The target is a DUF6265 domain-containing protein from Sphingomonadaceae.

Target sequence, which may cover only one domain: MTKLIPALAYGLLLSLSLSGKARAGDLPEWLTGEWIQQRADRWAEEVWTLPRGGTMIGVGRNGRGESQLGWEVLRLVRAADGTLTLHAAPEGGEPTMFALVEQGVRDISFANPDHDYPQRIRYWREGRLLMAETSKMDGTETQSWTYAPAGD

Starting minibinder sequence: PIMDDDDDAGASPEERAFRRFFDALAQIFFRLIDAAEDEDERRALQEILNEADRVSDEVLAAFKKARKQ

Co-folded model of the target and the binder:
Amino acid sequence: MTKLIPALAYGLLLSLSLSGKARAGDLPEWLTGEWIQQRADRWAEEVWTLPRGGTMIGVGRNGRGESQLGWEVLRLVRAADGTLTLHAAPEGGEPTMFALVEQGVRDISFANPDHDYPQRIRYWREGRLLMAETSKMDGTETQSWTYAPAGD
Amino acid sequence: PIMDDDDDAGASPEERAFRRFFDALAQIFFRLIDAAEDEDERRALQEILNEADRVSDEVLAAFKKARKQ
């Protein structure tokens, strides 16, 4: 029993302290671009700038045909201590902050357990595609997007 | 990503299950369309998905009508 908990804590702590900036994330350059999901007249878009100055700036929007239904401003911010945070501001309002919880080569996840929904936000690549997913902390209430590069 | 918050309080479990089913199906189709090497195949897959999406709107409208009774 007790051996399991120390091993998990060791793995997590070692991961956090092994790089000179443990818990530090690298801004995900593979997220950069203009991304479109379309089916019939339903569309969803996301656009992300290249990393610069410790930031990536994004926008998202969705709609049907000629009508925009919603939009948001997004930011990935790498703080001076290396901490990486996703800021999401629906309609340009007060941002909600999601802390980095997991990062792989082309896979990144953020969380805020105190938020109502979403509590988790994940982006990853599958070939040319950009995948996105939102959920509760326990993985319930998942919503998913499959984006293709704009101009396809 | 911008979540769709059209499914309000009052959506039945069947309505929510249908939404989840169709969303999962759509995600599969997007991957199939991306993987298609033949432009005619890609177009055919897209047309099938678009028609299925229109039918799903009819199903969801029926659920909304039923729950007002």
């Amino acid at each position: 029993m007790t051996k399991l908990i120390p091993a998990l804590a060791y793995g997590l702590l070692l991961s956090l302290s092994l790089s000179g900036k443990a818990r530090a994330g690298d801004l995900p350059e593979w997220l950069t671009g203009e991304w479109i999901q379309q089916r019939a007249d339903r569309w969803a878009e996301e656009v992300w700038t290249l990393p610069r100055g410790g930031t990536m700036i994004g926008v998202g929007r969705n709609g049907r045909g000629e009508s925009q239904l919603g939009w948001e401003v997004l930011r990935l911010v790498r703080a001076a201590d290396g901490t990486l945070t996703l800021h999401a501001a629906p309609e340009g309002g007060e941002p909600t902050m999601f802390a980095l919880v997991e990062q792989g080569v082309r896979d990144i996840s953020f969380a805020n357990p105190d938020h109502d929904y979403p509590q988790r936000i994940r982006y990853w690549r599958e070939g040319r595609l950009l995948m996105a997913e939102t959920s509760k902390m326990d993985g319930t209430e998942t919503q998913s997007w499959t984006y293709a590069p704009a101009g396809d | 990503p911008i979540m769709d918050d059209d499914d309000d309080a009052g959506a039945s479990p069947e309505e929510r299950a249908f939404r989840r089913f169709f969303d999962a199906l759509a995600q599969i189709f997007f991957r199939l369309i991306d993987a298609a090497e033949d432009e005619d195949e890609r177009r055919a897959l897209q047309e099938i998905l678009n028609e299925a999406d229109r039918v799903s709107d009819e199903v969801l409208a029926a659920f909304k009508k039923a729950r007002k009774q």

All structures and changes in binding described here are computational predictions, and none has been confirmed by measurement.

## Mutant 1: Q27F and D34Q

Both mutations lie in the binder's first helix. Q27 hydrogen-bonds to target S144 and T146 and rests against W145, while D34 forms a salt bridge with target R128 and touches L129.

Bearing these substitutions, the binder is predicted to bind far less strongly than the starting design. No reliable pose emerges. Phenylalanine cannot make the side-chain hydrogen bonds of Q27, which may matter, but its effect cannot be separated from that of D34Q.

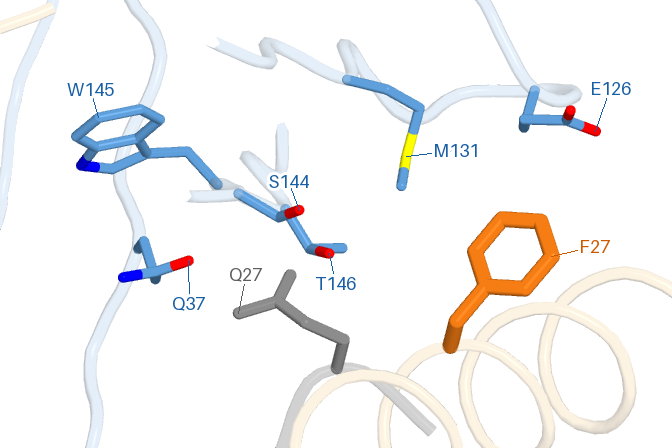
Q27F is shown with the old side chain in gray, the new one in orange, and target residues including S144, W145 and T146 in blue. In every panel, a dashed line is a polar contact in that particular model; the description keeps to bonds found in a majority of the models.

## Mutant 2: A26I and D57A

Binder A26, in the first helix, sits against target R39. D57, in the second helix, pairs with target R42 and R64.

For this binder, the two mutations are predicted to hinder binding severely, and the complex cannot be modelled with confidence. Removing an acid from between two arginines is a plausible cause, though the branched isoleucine could also fit poorly.

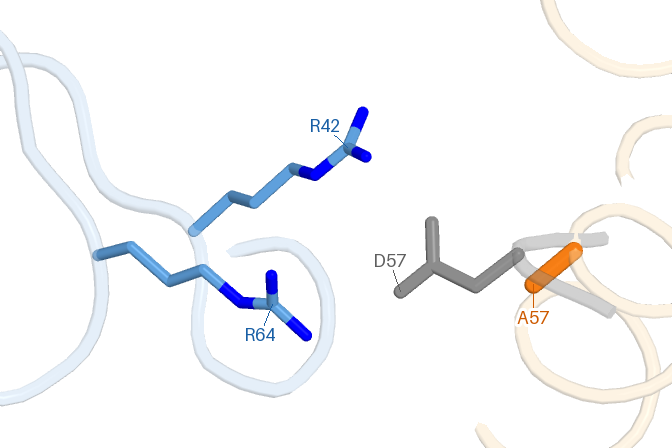
D57A is shown with target R42 and R64.

## Mutant 3: I2V and Q27T

I2, in the binder's N-terminal loop, lies against target R61, N62, W71 and E72. Q27 bonds to the target strand running from S144 to T146.

When I2V and Q27T are introduced, predicted binding improves, and this mutant becomes the best design so far. V2 adds contacts with target G60 and G70 and a backbone hydrogen bond to E72, suggesting that the shorter side chain lets the loop settle closer. T27 retains only a hydrogen bond to T146, so the wider contacts of glutamine appear dispensable.

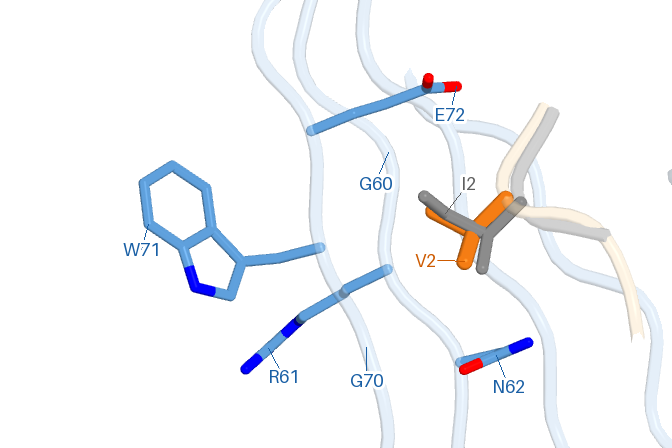
I2V is shown with target G60, R61, N62, G70, W71 and E72.

## Mutant 4: P1F, M3Y and L49R

In the binder's loop, P1 rests on target Y123 and W145, and M3 on Y117, P118, Q143 and W145. L49, in the second helix, only grazes target R39.

This mutant is predicted to be a far worse binder than the best design so far, with no dependable pose. Two aromatic rings may overfill the space around W145, and an arginine near R39 could add repulsion.

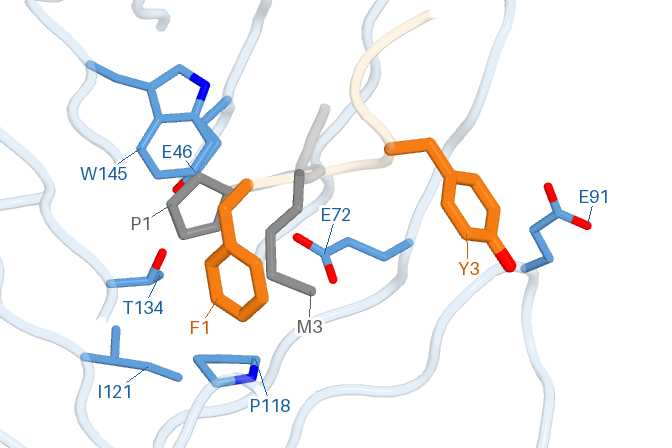
P1F and M3Y are shown with target residues including P118, I121, T134 and W145.

## Mutant 5: F22Y, F30L and R31V

All three positions are in the binder's first helix. F22 touches target R39, F30 spreads over Q37, Q38, R39 and T146, and R31 forms a salt bridge with E126.

Predicted binding strength is far lower than for the best design so far. Y22 scarcely reaches R39, L30 keeps only T146, and V31 touches L129 in place of the salt bridge. Binder D23 and A26 also lose R39, and N50 loses its bond to the target A40 backbone. The hold around R39 seems to loosen as a whole.

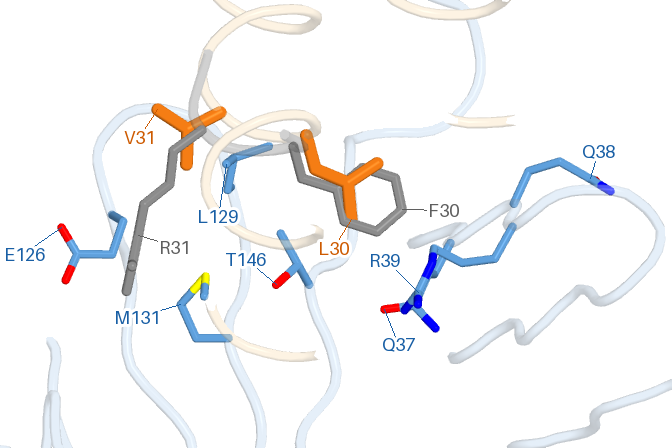
F30L and R31V are shown with target residues including Q37, R39, E126, L129 and T146.

## Mutant 6: D6N, R31P and D57E

Binder D6, in the loop, has no lasting target contact. R31 pairs with target E126, and D57 pairs with R42 and R64 while lying near the like-charged D41.

The combined change is predicted to hurt binding greatly, leaving no trustworthy pose. Proline is the likeliest culprit, since it both removes the charge at position 31 and tends to break a helix. The milder D6N and D57E cannot be judged separately.

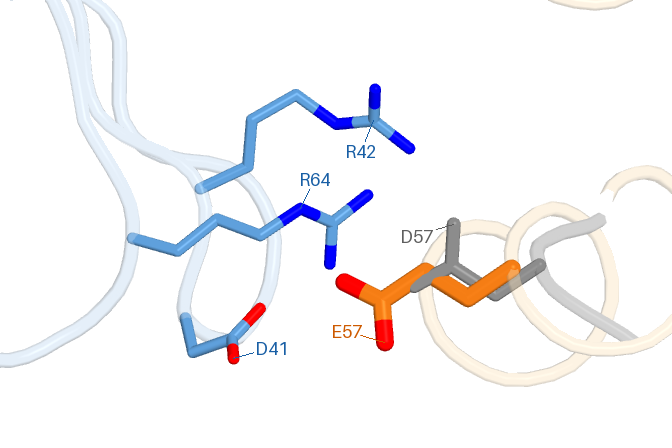
D57E is shown with target D41, R42 and R64, with the mutant laid onto the earlier design's pose.

## Mutant 7: D4Q, R31Y and D34K

D4, in the binder's loop, brushes target N62 and Q143. R31 and D34 form salt bridges with target E126 and R128, respectively.

With these substitutions, the binder is expected to bind much less strongly, and its placement is again uncertain. Neither salt bridge can survive, and lysine would bring a positive charge toward R128, so poor charge matching is a reasonable explanation.

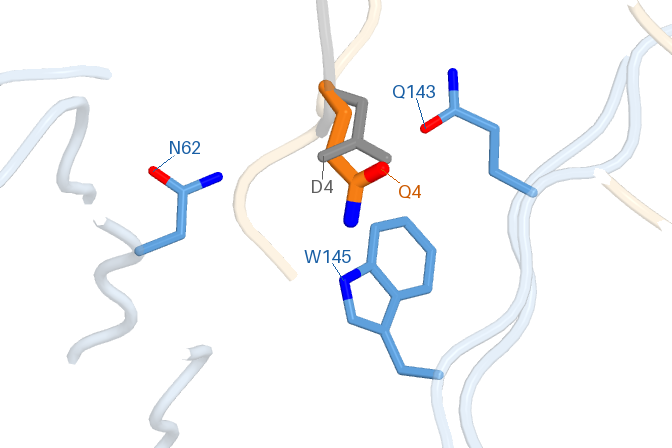
D4Q is shown with target N62, Q143 and W145.

## Mutant 8: D7L and D34A

Binder D7, in the loop, makes no persistent contact. D34 pairs with target R128 and touches L129.

For this binder, D7L and D34A are predicted to help binding, and both are carried forward. A34 still touches L129, L7 finds no steady partner, and binder D6 gains salt bridges with target R42 and R64. The gain may come from a rearranged loop or from alanine's preference for helices. The R128 salt bridge is evidently not essential, so its loss alone is unlikely to explain mutants 1 and 7.

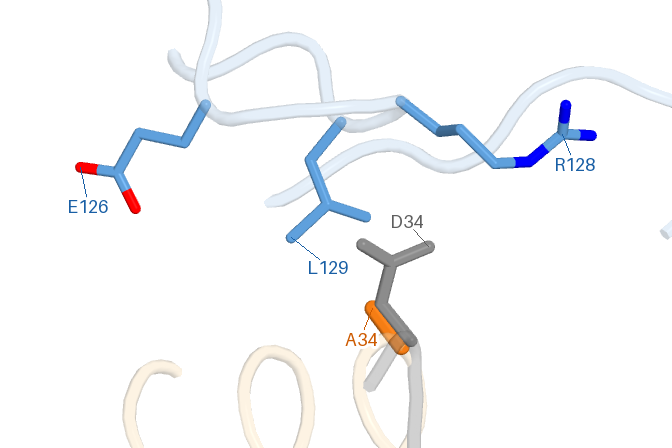
D34A is shown with target E126, R128 and L129.

## Mutant 9: D5P, D8F and F30E

Neither D5 nor D8, in the binder's loop, holds a steady contact. F30 covers target Q37, Q38, R39 and T146.

When these mutations enter the best design so far, modelled binding improves, and all three are kept. E30 forms a salt bridge with R39 and hydrogen bonds to Q37 and T146, so an acid seems to suit this polar patch. P5 grazes target Y117, F8 meets E141, and binder L7 now reaches Q143. These gains apparently outweigh the loss of the D4 and D6 salt bridges to target R42 and of a V2 backbone bond to N62.

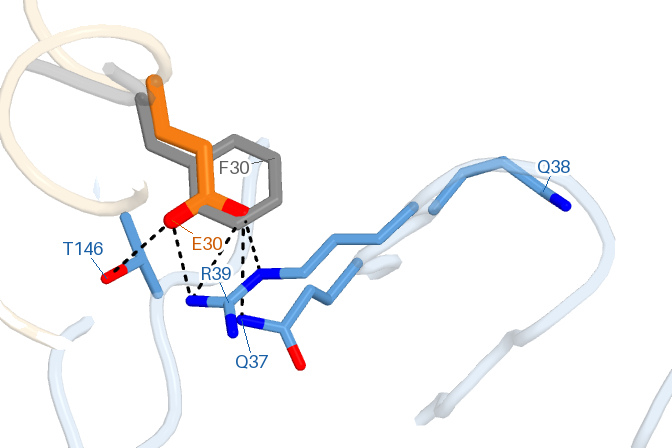
F30E is shown with target Q37, Q38, R39 and T146.

## Mutant 10: P1M, E30N and R54S

Binder P1 sits against target Y123, A132 and W145, and E30 engages Q37, R39 and T146. R54, in the second helix, barely reaches target A40.

The mutant is predicted to be a much worse binder than the best design so far. M1 actually makes broader contact, adding target I121 and T134 and backbone bonds to E46 and E72, while S54 has no stable partner. N30 merely touches T146, and binder D23 trades its R39 salt bridge for a bond to S144. Losing the charge pairing with R39 probably contributes to the drop.

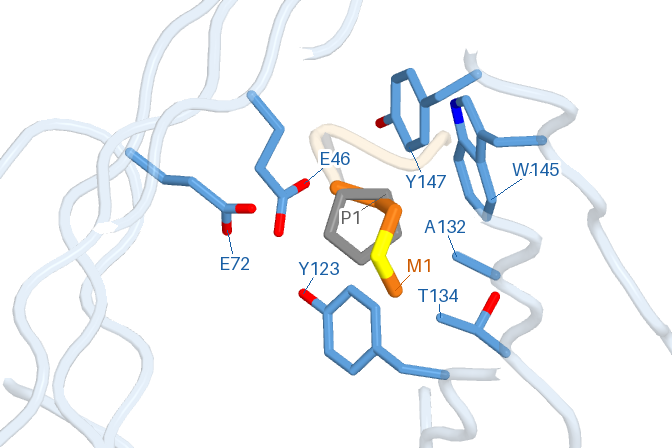
P1M is shown with target residues including E46, E72, Y123, A132, T134 and W145.

## Mutant 11: M3P and D53S

Binder M3 lies on target Y117, P118 and W145. D53, in the second helix, touches target R39 and A40 and pairs with R42.

Binding strength appears higher in the prediction, making this the best design so far. P3 keeps the methionine's partners and adds T134, while binder P5 settles onto Y117. Proline may stiffen the loop in a shape that fits this largely nonpolar surface. S53 keeps only R39, but binder D57 picks up a salt bridge with R42, perhaps compensating.

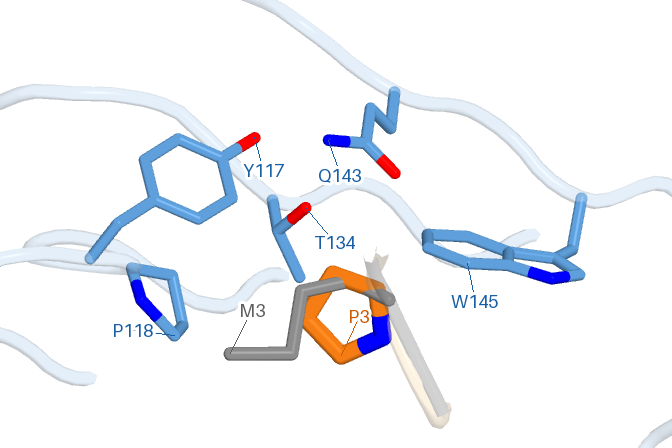
M3P is shown with target Y117, P118, T134, Q143 and W145.

## Mutant 12: R20H and A26L

In the binder's first helix, R20 has no regular target partner and A26 touches target R39.

The change is predicted to be about neutral for binding and is not kept. H20 skims target T142, and L26 stays against R39. Binder T27 shifts its hydrogen bond from T146 to R39, and E30 bonds to Q37. Position 26 seems to have room for a larger nonpolar side chain, with no evident benefit.

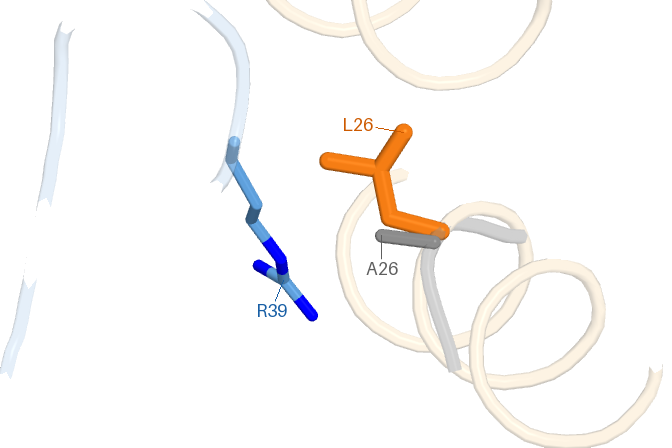
A26L is shown with target R39.

## Mutant 13: V2T and A26Q

Binder V2 nestles against target G60, R61, G70, W71 and E72, with a backbone bond to N62. A26 rests on target R39.

Carrying V2T and A26Q, the binder is predicted to bind far less strongly. T2 hydrogen-bonds to E72 but loses valine's packing, and Q26 adds a hydrogen bond to R39. Binder P5 leaves target Y117, and T27 loses its bond to T146. Threonine is nearly the shape of valine, so polarity may be the problem, although Q26 could share the blame.

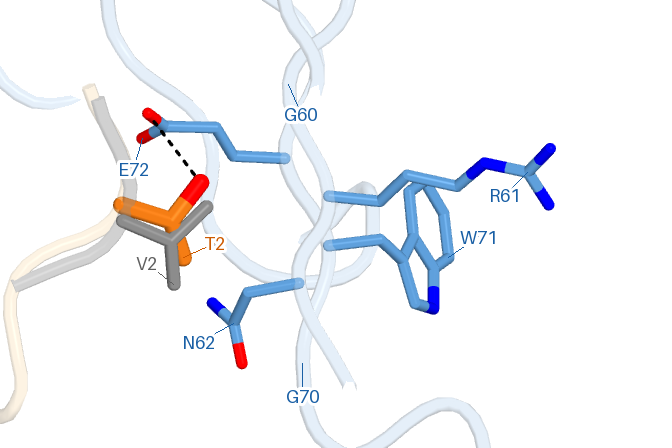
V2T is shown with target G60, R61, N62, G70, W71 and E72.

## Mutant 14: L7M and E30N

Binder L7 touches target Q143. E30 forms a salt bridge with target R39 and a hydrogen bond to T146.

For this binder, the pair is predicted to hinder binding. M7 preserves the Q143 contact, whereas N30 is left simply touching T146. As in mutant 10, binder D23 loses its R39 salt bridge, and here the P5 contact and T27 hydrogen bond go too. The repetition suggests that asparagine is too short, or lacks the charge needed, to replace E30.

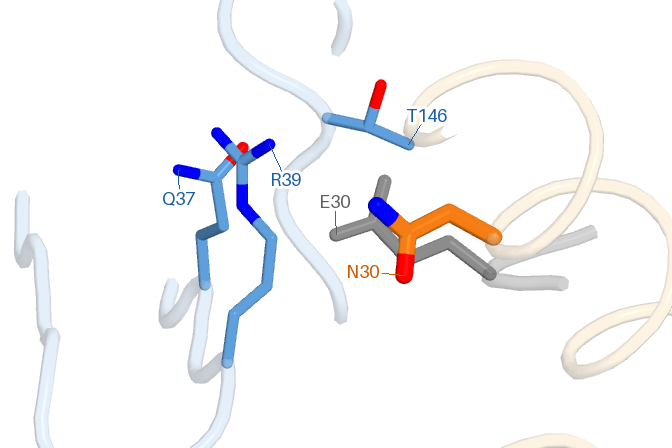
E30N is shown with target Q37, R39 and T146.

## Mutant 15: V2I, P5W and A26Q

Binder V2 occupies the patch around target G60 and W71, P5 lies on Y117, and A26 lies on R39.

When these mutations are introduced, computed binding is greatly weakened. I2 loses G60 and the backbone bond to N62, W5 stays on Y117, and Q26 again bonds to R39. Binder P3 comes off target W145, suggesting that the bulkier loop seats less well. A26Q is shared with mutant 13, however, and could contribute to both results.

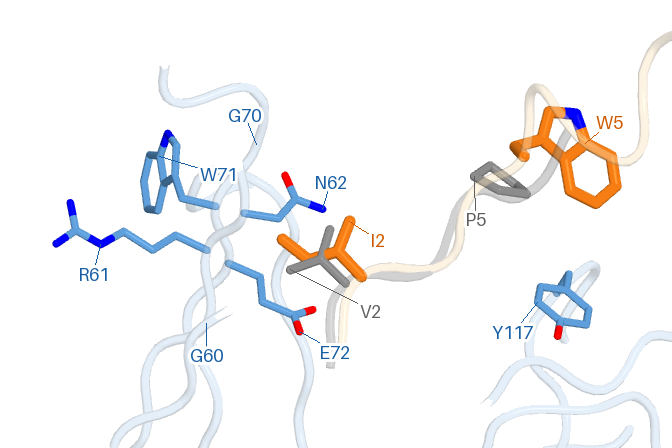
V2I and P5W are shown with target residues including G60, N62, W71, E72 and Y117.

## Mutant 16: P5N and R54E

Binder P5 rests on target Y117, and R54 makes glancing contact with A40.

This mutant is predicted to bind about as well as the best design so far, which stays in place. N5 and E54 only brush those same partners, and even a charge reversal is tolerated at the peripheral position 54. Binder P3 loses target T134 and W145 at no apparent cost, which the contacts do not explain and which cautions against blaming W145 alone in mutant 15.

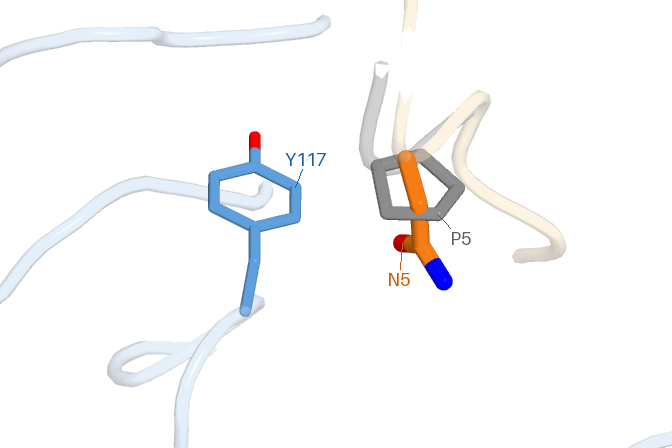
P5N is shown with target Y117.

## Mutant 17: D23K and R31G

In the binder's first helix, D23 pairs with target R39 and R31 with target E126.

Expected binding strength is far lower than for the best design so far. K23 finds a salt bridge with target E133 and a hydrogen bond to S144, while G31 hardly touches L129. Binder P5, A26 and T27 also lose interactions. The new bonds apparently cannot replace the original charge pairs, and glycine may destabilize the helix.

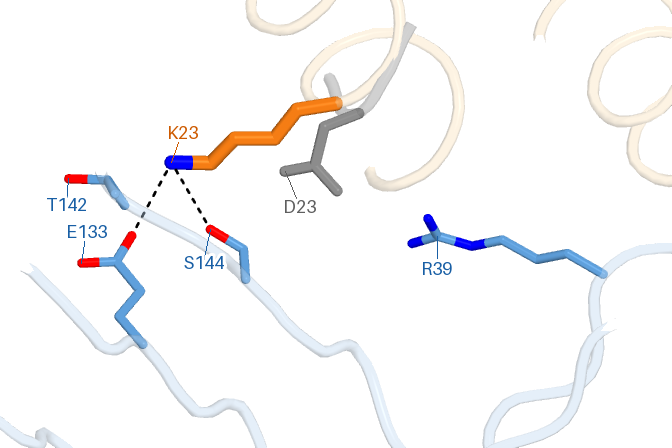
D23K is shown with target R39, E133, T142 and S144.

## Mutant 18: R31K and Q46W

Binder R31 pairs with target E126. Q46, in the binder's second helix, hydrogen-bonds to the backbone of target Q38.

The change is predicted to be roughly neutral for binding and is not adopted. K31 preserves the salt bridge and touches L129, while W46 lies against Q38 without the hydrogen bond. Positive charge at position 31 seems to matter more than which residue supplies it.

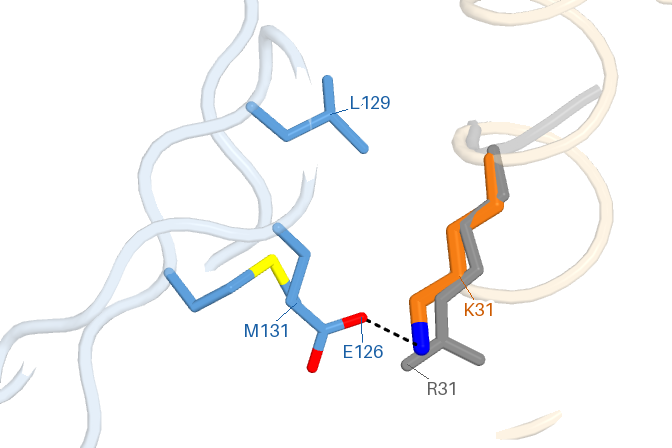
R31K is shown with target E126, L129 and M131.

## The resulting design

The best design overall is mutant 11, which carries I2V, M3P, D5P, D7L, D8F, Q27T, F30E, D34A and D53S. It is predicted to bind far better than the starting design, with a confidently modelled interface.

Its sequence is: PVPDPDLFAGASPEERAFRRFFDALATIFERLIAAAEDEDERRALQEILNEASRVSDEVLAAFKKARKQ

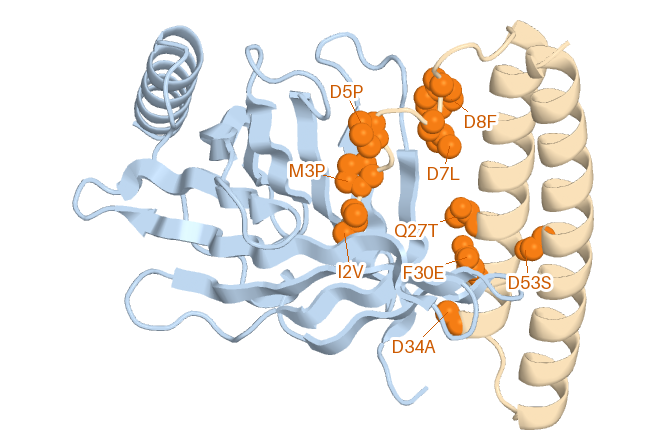
The final complex is shown with the target in pale blue, the binder in pale orange, and side chains that differ from the start as orange spheres.

## What the target wants from a binder

The predictions favor a compact, nonpolar N-terminus, with binder P1 against target Y123 and W145, V2 against G60, G70 and W71, and P3 against Y117 and P118. They also favor fewer aspartates in the following loop, where L7 and F8 reach target Q143 and E141. Mutants with larger residues at positions 1 to 3, or threonine at 2, fare poorly.

On the helices, the predictions favor matched charges: acids at binder positions 23 and 30 for target R39, arginine or lysine at 31 for E126, and aspartate at 57 for R42 and R64. Threonine at 27 supplies a hydrogen bond to target T146, and N50 bonds to the A40 backbone. Small residues suffice at 34 and 53, alanine or leucine fits at 26, and positions 5, 20, 46 and 54 tolerate some change.

The changes to avoid, on these predictions, are an uncharged residue at 31, lysine at 23, asparagine at 30 and possibly glutamine at 26. Every mutant combines several mutations, so these preferences are inferences, firmest where the same pattern recurs.